A lone tryptophan, set in a loop beside an arginine, marked this binding site on the UPF0235 protein H0Z19_03330 from Archaeoglobus. All structures here were modeled, so every effect on binding is a prediction, not a measurement.

Target sequence: MSKIEDAIKEVKDGVLISLHVSPGSKDVSFGYDEWRKAIEVKLKSPAKEGKANRELLNIFKEIFGEAEIVSGEKSRSKVLKVKGDKDSVVERLRELIG

Starting nanobody, numbered sequentially along the chain: QVQLQESGGGSVQAGGSLRLSCVASGSISKIIVMDWYRQAPGKQRELVAGINSIDITRYGDFVKGRFTISRDNAKNTVYLQMDSLKPEDTAVYYCAAELDDDSAPDGYYWGHGTQVTVSS

Here is the predicted structure of the unmutated complex.
Amino acid sequence: MSKIEDAIKEVKDGVLISLHVSPGSKDVSFGYDEWRKAIEVKLKSPAKEGKANRELLNIFKEIFGEAEIVSGEKSRSKVLKVKGDKDSVVERLRELIG
Amino acid sequence: QVQLQESGGGSVQAGGSLRLSCVASGSISKIIVMDWYRQAPGKQRELVAGINSIDITRYGDFVKGRFTISRDNAKNTVYLQMDSLKPEDTAVYYCAAELDDDSAPDGYYWGHGTQVTVSS
């Protein structure tokens, strides 16, 4: 059983999500990295020229309405801020991971 | 360009405790993850503990609740409290930092290491 809640923290105006991003993958997919306590996100875009960040933000904006990178803009280890409460964000992430 | 300096290593008897410190200097505002790794002779380096920018912590399976990572942002210092030490914890312990910066493709900057020796 993955502990998705361990990757997120509720804040006053949203939810912070710890991510580990793998650019240049064949397909987009979601997982949970128990070792890092982070949501694993595989992206198709390469890491160059902000393409992976744009793909990531587009995906998360589609899911949660709003999304921004608050940490790790130039790193595979990122923190995103999305709208919602902790329970709703966890439920949506669980659905994405399966 | 981050410099990491470990301290607090030494020799203790099995069952004892040590507290390691890692002081960061330089471009510290770019640090997004701080980790402790260890390497014993003849073994591969392995993660002991880590803490990210929003204080989410992780531990190697072998830790089993015996070690605690913490951070003092005012001192730019990360600590590893090691309790219930066993002879198999004998290793060089390294502090590592991941920066929000694309100049290090391996992702990590490393300290020099501090020796921990646990006698039976």
């Amino acid at each position: 059983m993955s502990k998705i809640e361990d990757a997120i923290k509720e804040v006053k105006d949203g939810v912070l999500i710890s991510l580990h991003v793998s650019p240049g993958s064949k397909d987009v997919s979601f997982g949970y990295d128990e070792w890092r306590k982070a949501i694993e996100v595989k992206l198709k875009s390469p890491a160059k020229e902000g393409k992976a960040n744009r793909e990531l933000l587009n995906i998360f904006k589609e899911i949660f309405g709003e999304a921004e990178i608050v940490s790790g803009e130039k790193s595979r280890s990122k923190v995103l801020k999305v709208k919602g409460d902790k329970d709703s964000v966890v439920e949506r992430l669980r659905e994405l991971i399966g | 360009q981050v410099q990491l300096q470990e301290s607090g290593g030494g020799s203790v008897q099995a069952g004892g405790s040590l507290r390691l410190s890692c002081v960061a200097s330089g471009s510290i505002s770019k640090i997004i993850v701080m980790d402790w790794y260890r390497q014993a002779p003849g073994k591969q380096r392995e993660l002991v503990a880590g803490i990210n920018s929003i204080d989410i912590t992780r531990y190697g399976d072998f830790v089993k609740g015996r070690f605690t990572i913490s951070r003092d942002n005012a001192k730019n210092t990360v600590y590893l409290q090691m309790d219930s030490l066993k002879p198999e914890d004998t290793a060089v312990y390294y502090c590592a930092a991941e920066l929000d910066d694309d100049s290090a493709p391996d992702g990590y900057y490393w300290g020099h290491g501090t020796q921990v020796t646990v006698s039976s």

That tryptophan, target W35, lay against the binder's framework residue L47. The binder's CDR2 touched the neighboring target R36 and strand residues including K9, L16, S18 and V79, while CDR1 and CDR3 met the target stretch from G72 to S77. Every replacement below was made in the binder.

## Round 1: D100R

D100R, in CDR3, made predicted binding far weaker than that of the starting design. The aspartate had hydrogen-bonded to the backbone of target E73 and K74, and with arginine there was no reliable model of the complex. A carboxylate can accept bonds from backbone NH groups, a job arginine probably could not take over.

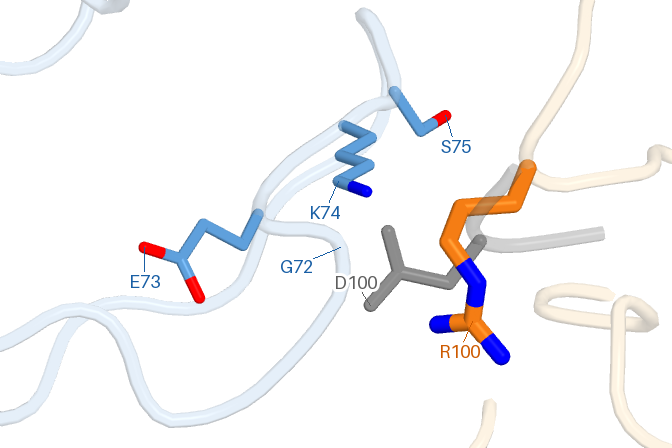
D100R beside target G72, E73, K74 and S75, with the old side chain gray, the new one orange and target residues blue. Dashes in these pictures mark polar contacts in a single prediction; the text counts only contacts that most of the models share.

## Round 2: D106Q

Predicted affinity was about the same with D106Q, also in CDR3. Neither side chain made lasting contact with the target, and the starting design remained the current lead.

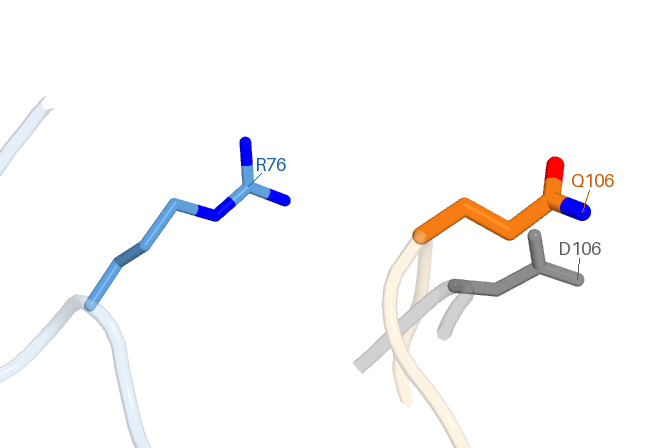
D106Q shown with target R76.

## Round 3: I32R/R58I

The pair I32R/R58I was expected to hurt badly. I32 in CDR1 had rested on target G72 and S77, and R58 in CDR2 on target R36. The variant could not be placed with confidence. A long, charged side chain may have fitted poorly at position 32, but either replacement could have been responsible.

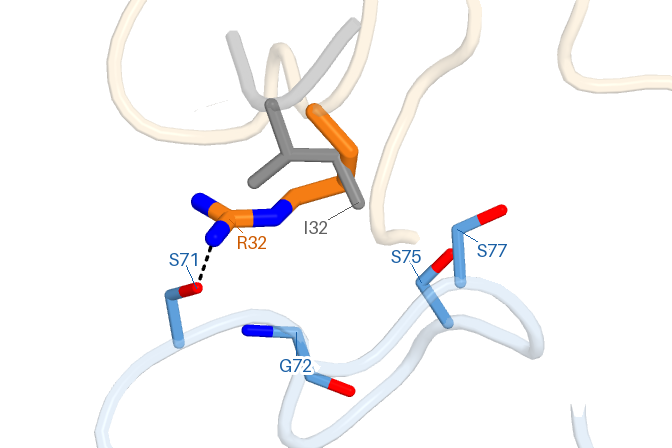
I32R near target S71, G72, S75 and S77.

## Round 4: E98D/D100T

With E98D/D100T in CDR3, predicted affinity was much lower. E98 had hydrogen-bonded to target S75 and S77, next to the loop held by D100, and no dependable binding geometry remained. Aspartate keeps glutamate's charge but has less reach, while threonine lacks the charge altogether, so both sets of bonds may have suffered.

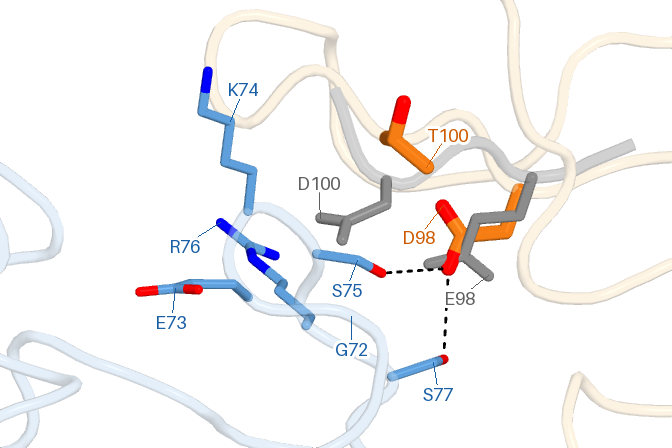
E98D/D100T along the target stretch from G72 to S77.

## Round 5: T57I

T57I in CDR2 gave stronger predicted binding and became the current lead. Threonine had only grazed target K37, whereas isoleucine made a backbone hydrogen bond to it. Binder R58 also came to rest on target W35, and binder D102 on target K74. Since the new bond used the main chain, isoleucine may have acted by favoring a suitable backbone shape.

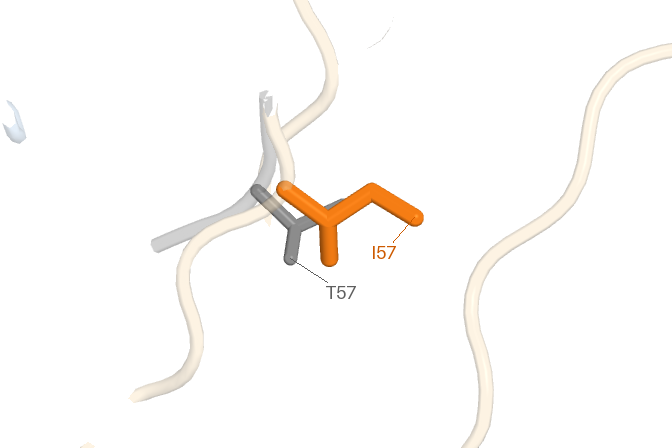
T57I, with no target residue near enough to be drawn.

## Round 6: S53V/R58Y

Predicted affinity was higher with S53V/R58Y, and both CDR2 replacements were carried forward. Valine gave up serine's hydrogen bond to target S71 and only brushed S71 and V79. Tyrosine lay against target W35, R36 and K37, as arginine had.

The larger change was around target R36, which gained a salt bridge to binder D35 and hydrogen bonds to binder Y37 and Y108. Meanwhile, binder D102 left target K74. Removing a positive charge beside R36 plausibly let it settle among these partners, although neither replacement was tested alone.

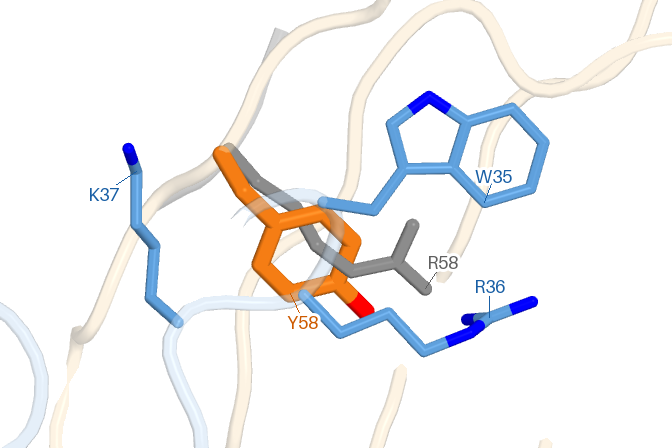
R58Y beside target W35, R36 and K37.

## Round 7: V53L/D100H

V53L/D100H left predicted binding far weaker than the current lead's. V53 had made little contact, but D100 had been bonding to the backbone of target G72, E73 and K74. No trustworthy complex emerged. Losing the carboxylate was the likelier cause, given round 1, though leucine could have contributed.

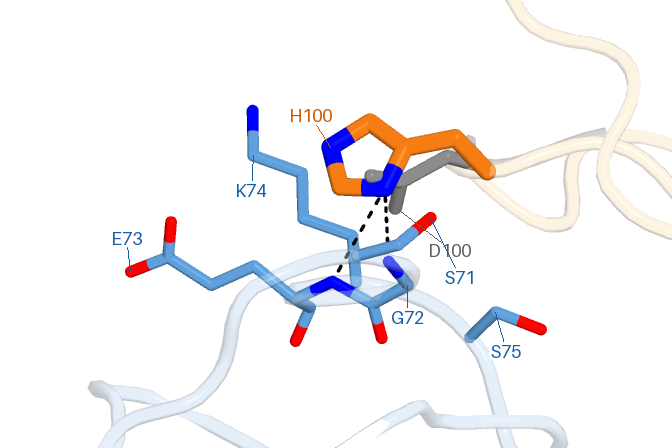
D100H beside target S71 through S75.

## Round 8: D101G

The CDR3 replacement D101G was expected to hurt. Aspartate had scarcely reached target K74, and glycine formed a backbone-to-backbone hydrogen bond with it, but binder D100 lost its bond to target G72. Glycine's flexibility may have unsettled the loop, so that the added bond brought no net gain.

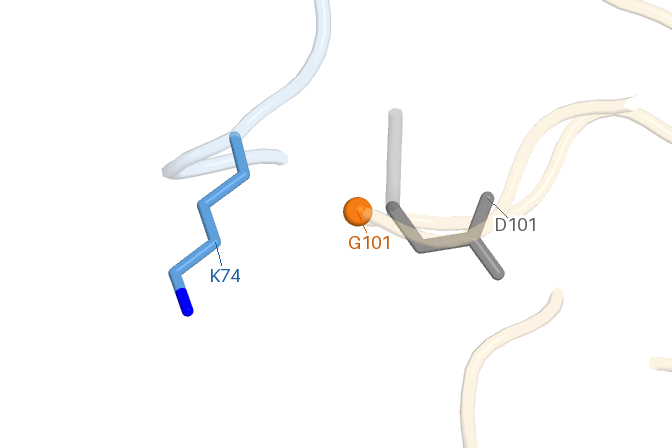
D101G next to target K74.

## Round 9: Y58R/S103G

Y58R/S103G lowered predicted affinity. Position 103 in CDR3 had no lasting target contact with either residue. The restored arginine kept the packing at position 58 and even bonded to the backbone of target W35, yet binder D35, Y37 and Y108 all lost hold of target R36. This supported the idea that a nearby positive charge disturbed that network.

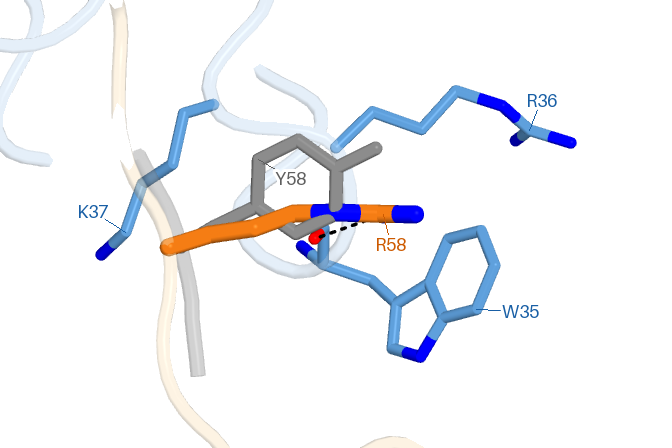
Y58R with target W35, R36 and K37.

## Round 10: Y108M

Y108M in CDR3 left predicted binding essentially unchanged and was not kept. Methionine lost tyrosine's hydrogen bond to target R36 and made no steady contact of its own, suggesting that this bond was dispensable.

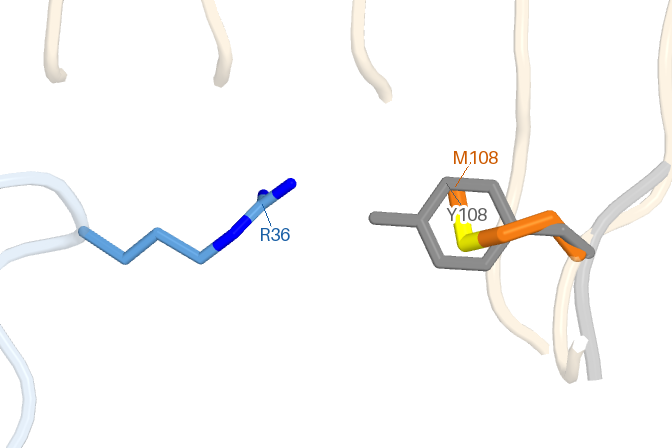
Y108M near target R36.

## Round 11: D35V/N52D

Predicted binding was much weaker after D35V/N52D. Valine in CDR1 removed the salt bridge to target R36, and the bonds from binder Y37 and Y108 went with it. In CDR2, aspartate preserved asparagine's hydrogen bond to target S18. The contacts therefore pointed toward position 35, without excluding a cost from the new charge at 52.

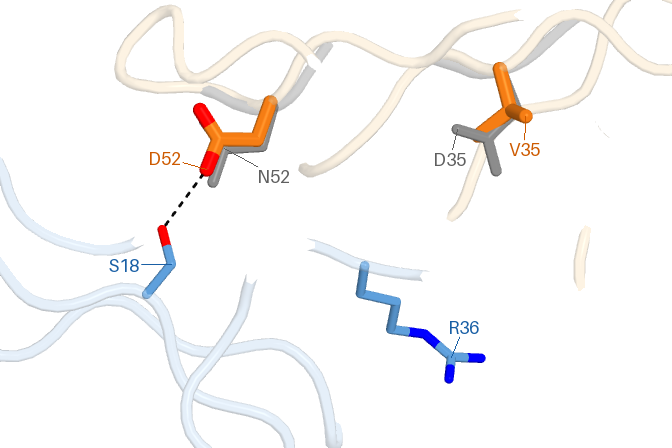
D35V/N52D with target S18 and R36.

## Round 12: D35Y/Y58R

Together, D35Y/Y58R were expected to hurt severely. Binder Y35 found no stable partner, R58 again bonded to the backbone of target W35, and the polar network around target R36 disappeared. The drop exceeded that in round 9, which also included Y58R, hinting at an extra cost for replacing the aspartate.

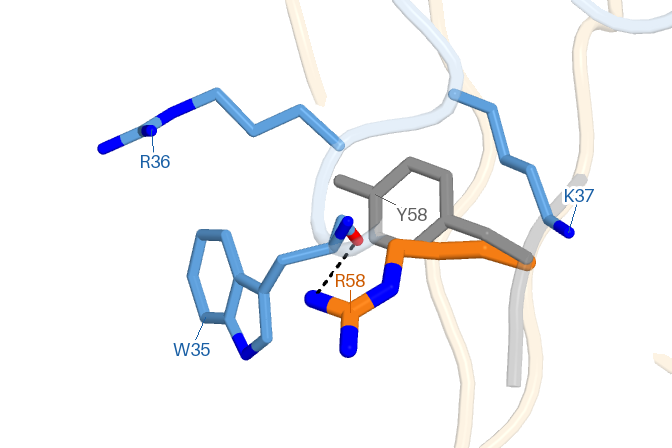
Y58R alongside target W35, R36 and K37.

## Round 13: I54V/D100H

I54V/D100H gave far lower predicted affinity. I54 in CDR2 had made a backbone hydrogen bond to target K9 and covered the hydrophobic target residues L16 and V79. The variant had no convincing placement. Valine might have covered that patch less fully, but the simultaneous loss of D100 obscured its effect.

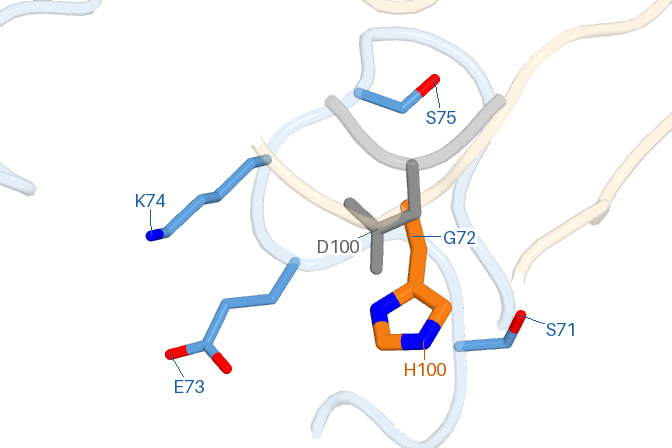
D100H near target S71, G72, E73, K74 and S75.

## Round 14: I56H/Y108D

Predicted binding weakened sharply with I56H/Y108D. I56 in CDR2 had nestled against target A7, K9 and K37, and Y108 had bonded to target R36. The new complex was too uncertain to interpret. Polar histidine may have been a poor match for alanine and the hydrocarbon stems of the lysines, and tolerance of methionine at 108 did not guarantee tolerance of aspartate.

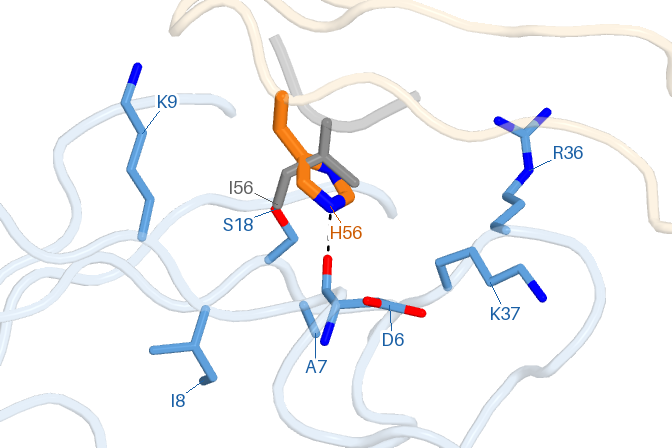
I56H among target residues including A7, K9, R36 and K37.

## Round 15: K30E/S103G

K30E/S103G was expected to help, and the pair joined the current lead. Lysine in CDR1 had made no consistent contact, whereas glutamate hydrogen-bonded to target S71, whose hydroxyl can donate to a carboxylate. Binder I32 also gained packing against S71, and the backbone bond from I57 to target K37 showed up again, while D100 lost its bond to target G72. Position 103 still held nothing steadily, so E30 offered the more direct explanation, though glycine could have helped indirectly.

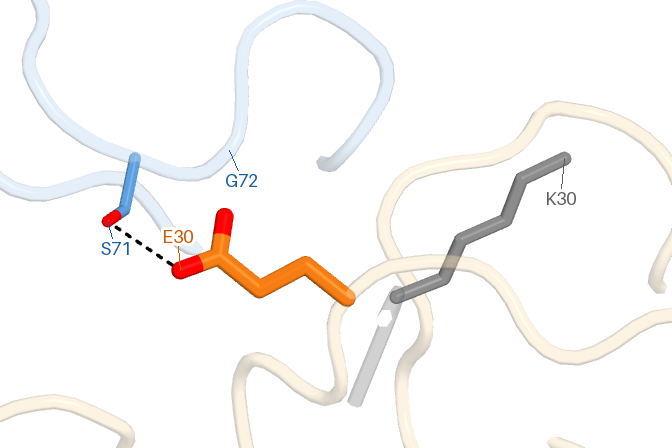
K30E beside target S71 and G72.

## Round 16: L99Y/D100H

The CDR3 pair L99Y/D100H made predicted affinity much lower. Leucine had lightly touched target S75, and tyrosine made no lasting contact. Histidine leaned on target K74 but lacked aspartate's bonds to the loop backbone. Binder E30 and E98 also lost their bonds to target S71 and S75, respectively, suggesting that this whole side of the interface had loosened.

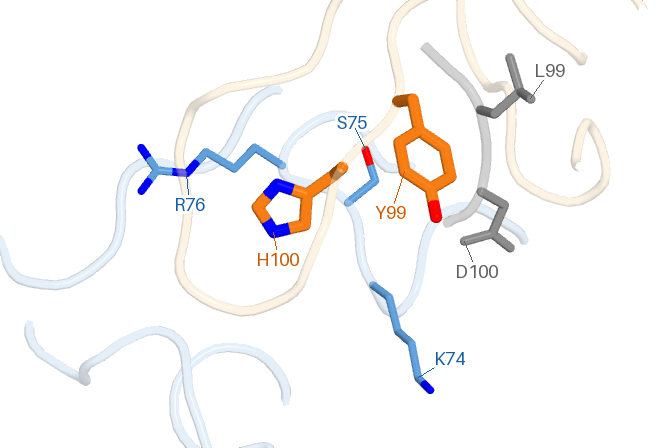
L99Y/D100H near target K74, S75 and R76, with the old binder laid onto the new pose.

## Round 17: N52S/D55R

With N52S/D55R in CDR2, predicted binding was far weaker. The shorter serine lost the hydrogen bond to target S18, while position 55 kept its backbone bond to target K9. The missing bond, a new positive charge near that lysine, or both could have explained the result.

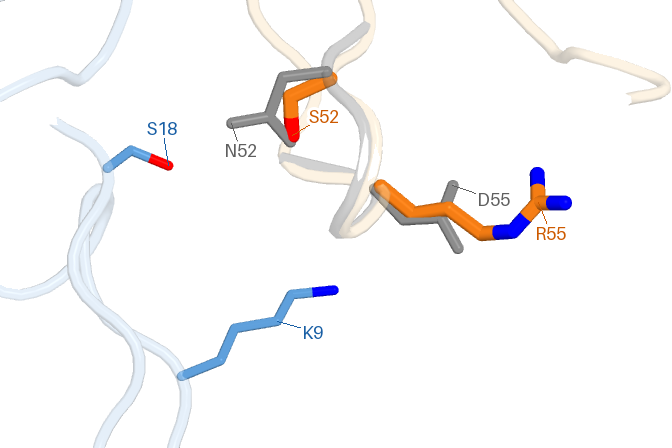
N52S/D55R with target K9 and S18.

## Round 18: I32Q/V53W

Predicted affinity was lower for I32Q/V53W. Glutamine hydrogen-bonded to target S71 and the G72 backbone but lost isoleucine's packing on S77, and tryptophan pressed against target S71 and V79, which valine had only skimmed. These richer contacts did not explain the decline. Crowding, or the cost of stripping water from glutamine, may have outweighed them.

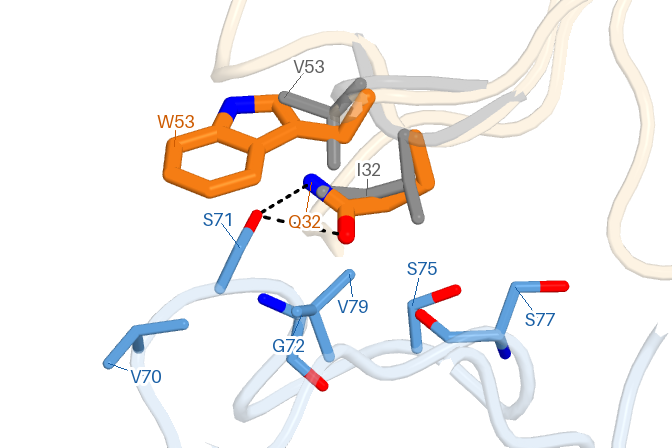
I32Q/V53W among target residues including S71, G72, S77 and V79.

## Round 19: D35E

D35E made little difference to predicted affinity and was not adopted. Glutamate kept the salt bridge to target R36, suggesting that charge mattered more here than exact length.

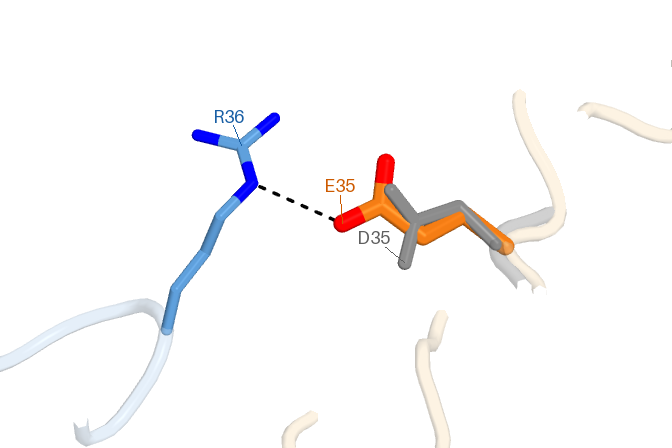
D35E beside target R36.

## The final design

The best design was the lead from round 15. It carried K30E/S53V/T57I/R58Y/S103G, and its predicted binding was far stronger than that of the start.

Final sequence: QVQLQESGGGSVQAGGSLRLSCVASGSISEIIVMDWYRQAPGKQRELVAGINVIDIIYYGDFVKGRFTISRDNAKNTVYLQMDSLKPEDTAVYYCAAELDDDGAPDGYYWGHGTQVTVSS

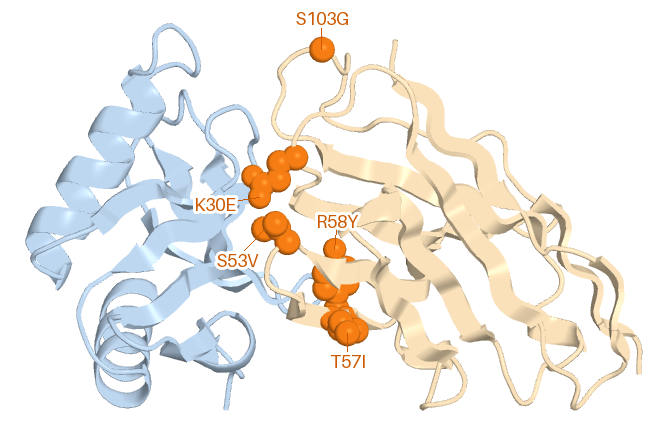
The whole final complex, with the target pale blue, the binder pale orange and side chains that differ from the start as orange spheres.

## What the predictions favored

Around target W35 and R36, the predictions favored an acid of either length at binder position 35 and tyrosine over arginine at 58, supported by framework Y37 and L47. Along target S71 to S77, they favored aspartate at 100 for the loop backbone, glutamates at 30 and 98 for the serines, and nonpolar isoleucine at 32. In CDR2, the best design kept N52 for target S18, hydrophobic side chains at 54 and 56, and isoleucine at 57, with backbone bonds to target K9 and K37. Many of these preferences rested on paired replacements and so remained inferences.

The predictions argued most consistently against replacing D100, removing the acid at 35 or returning a positive charge to 58. They also disfavored glycine at 101, whereas glutamine at 106 and methionine at 108 were tolerated.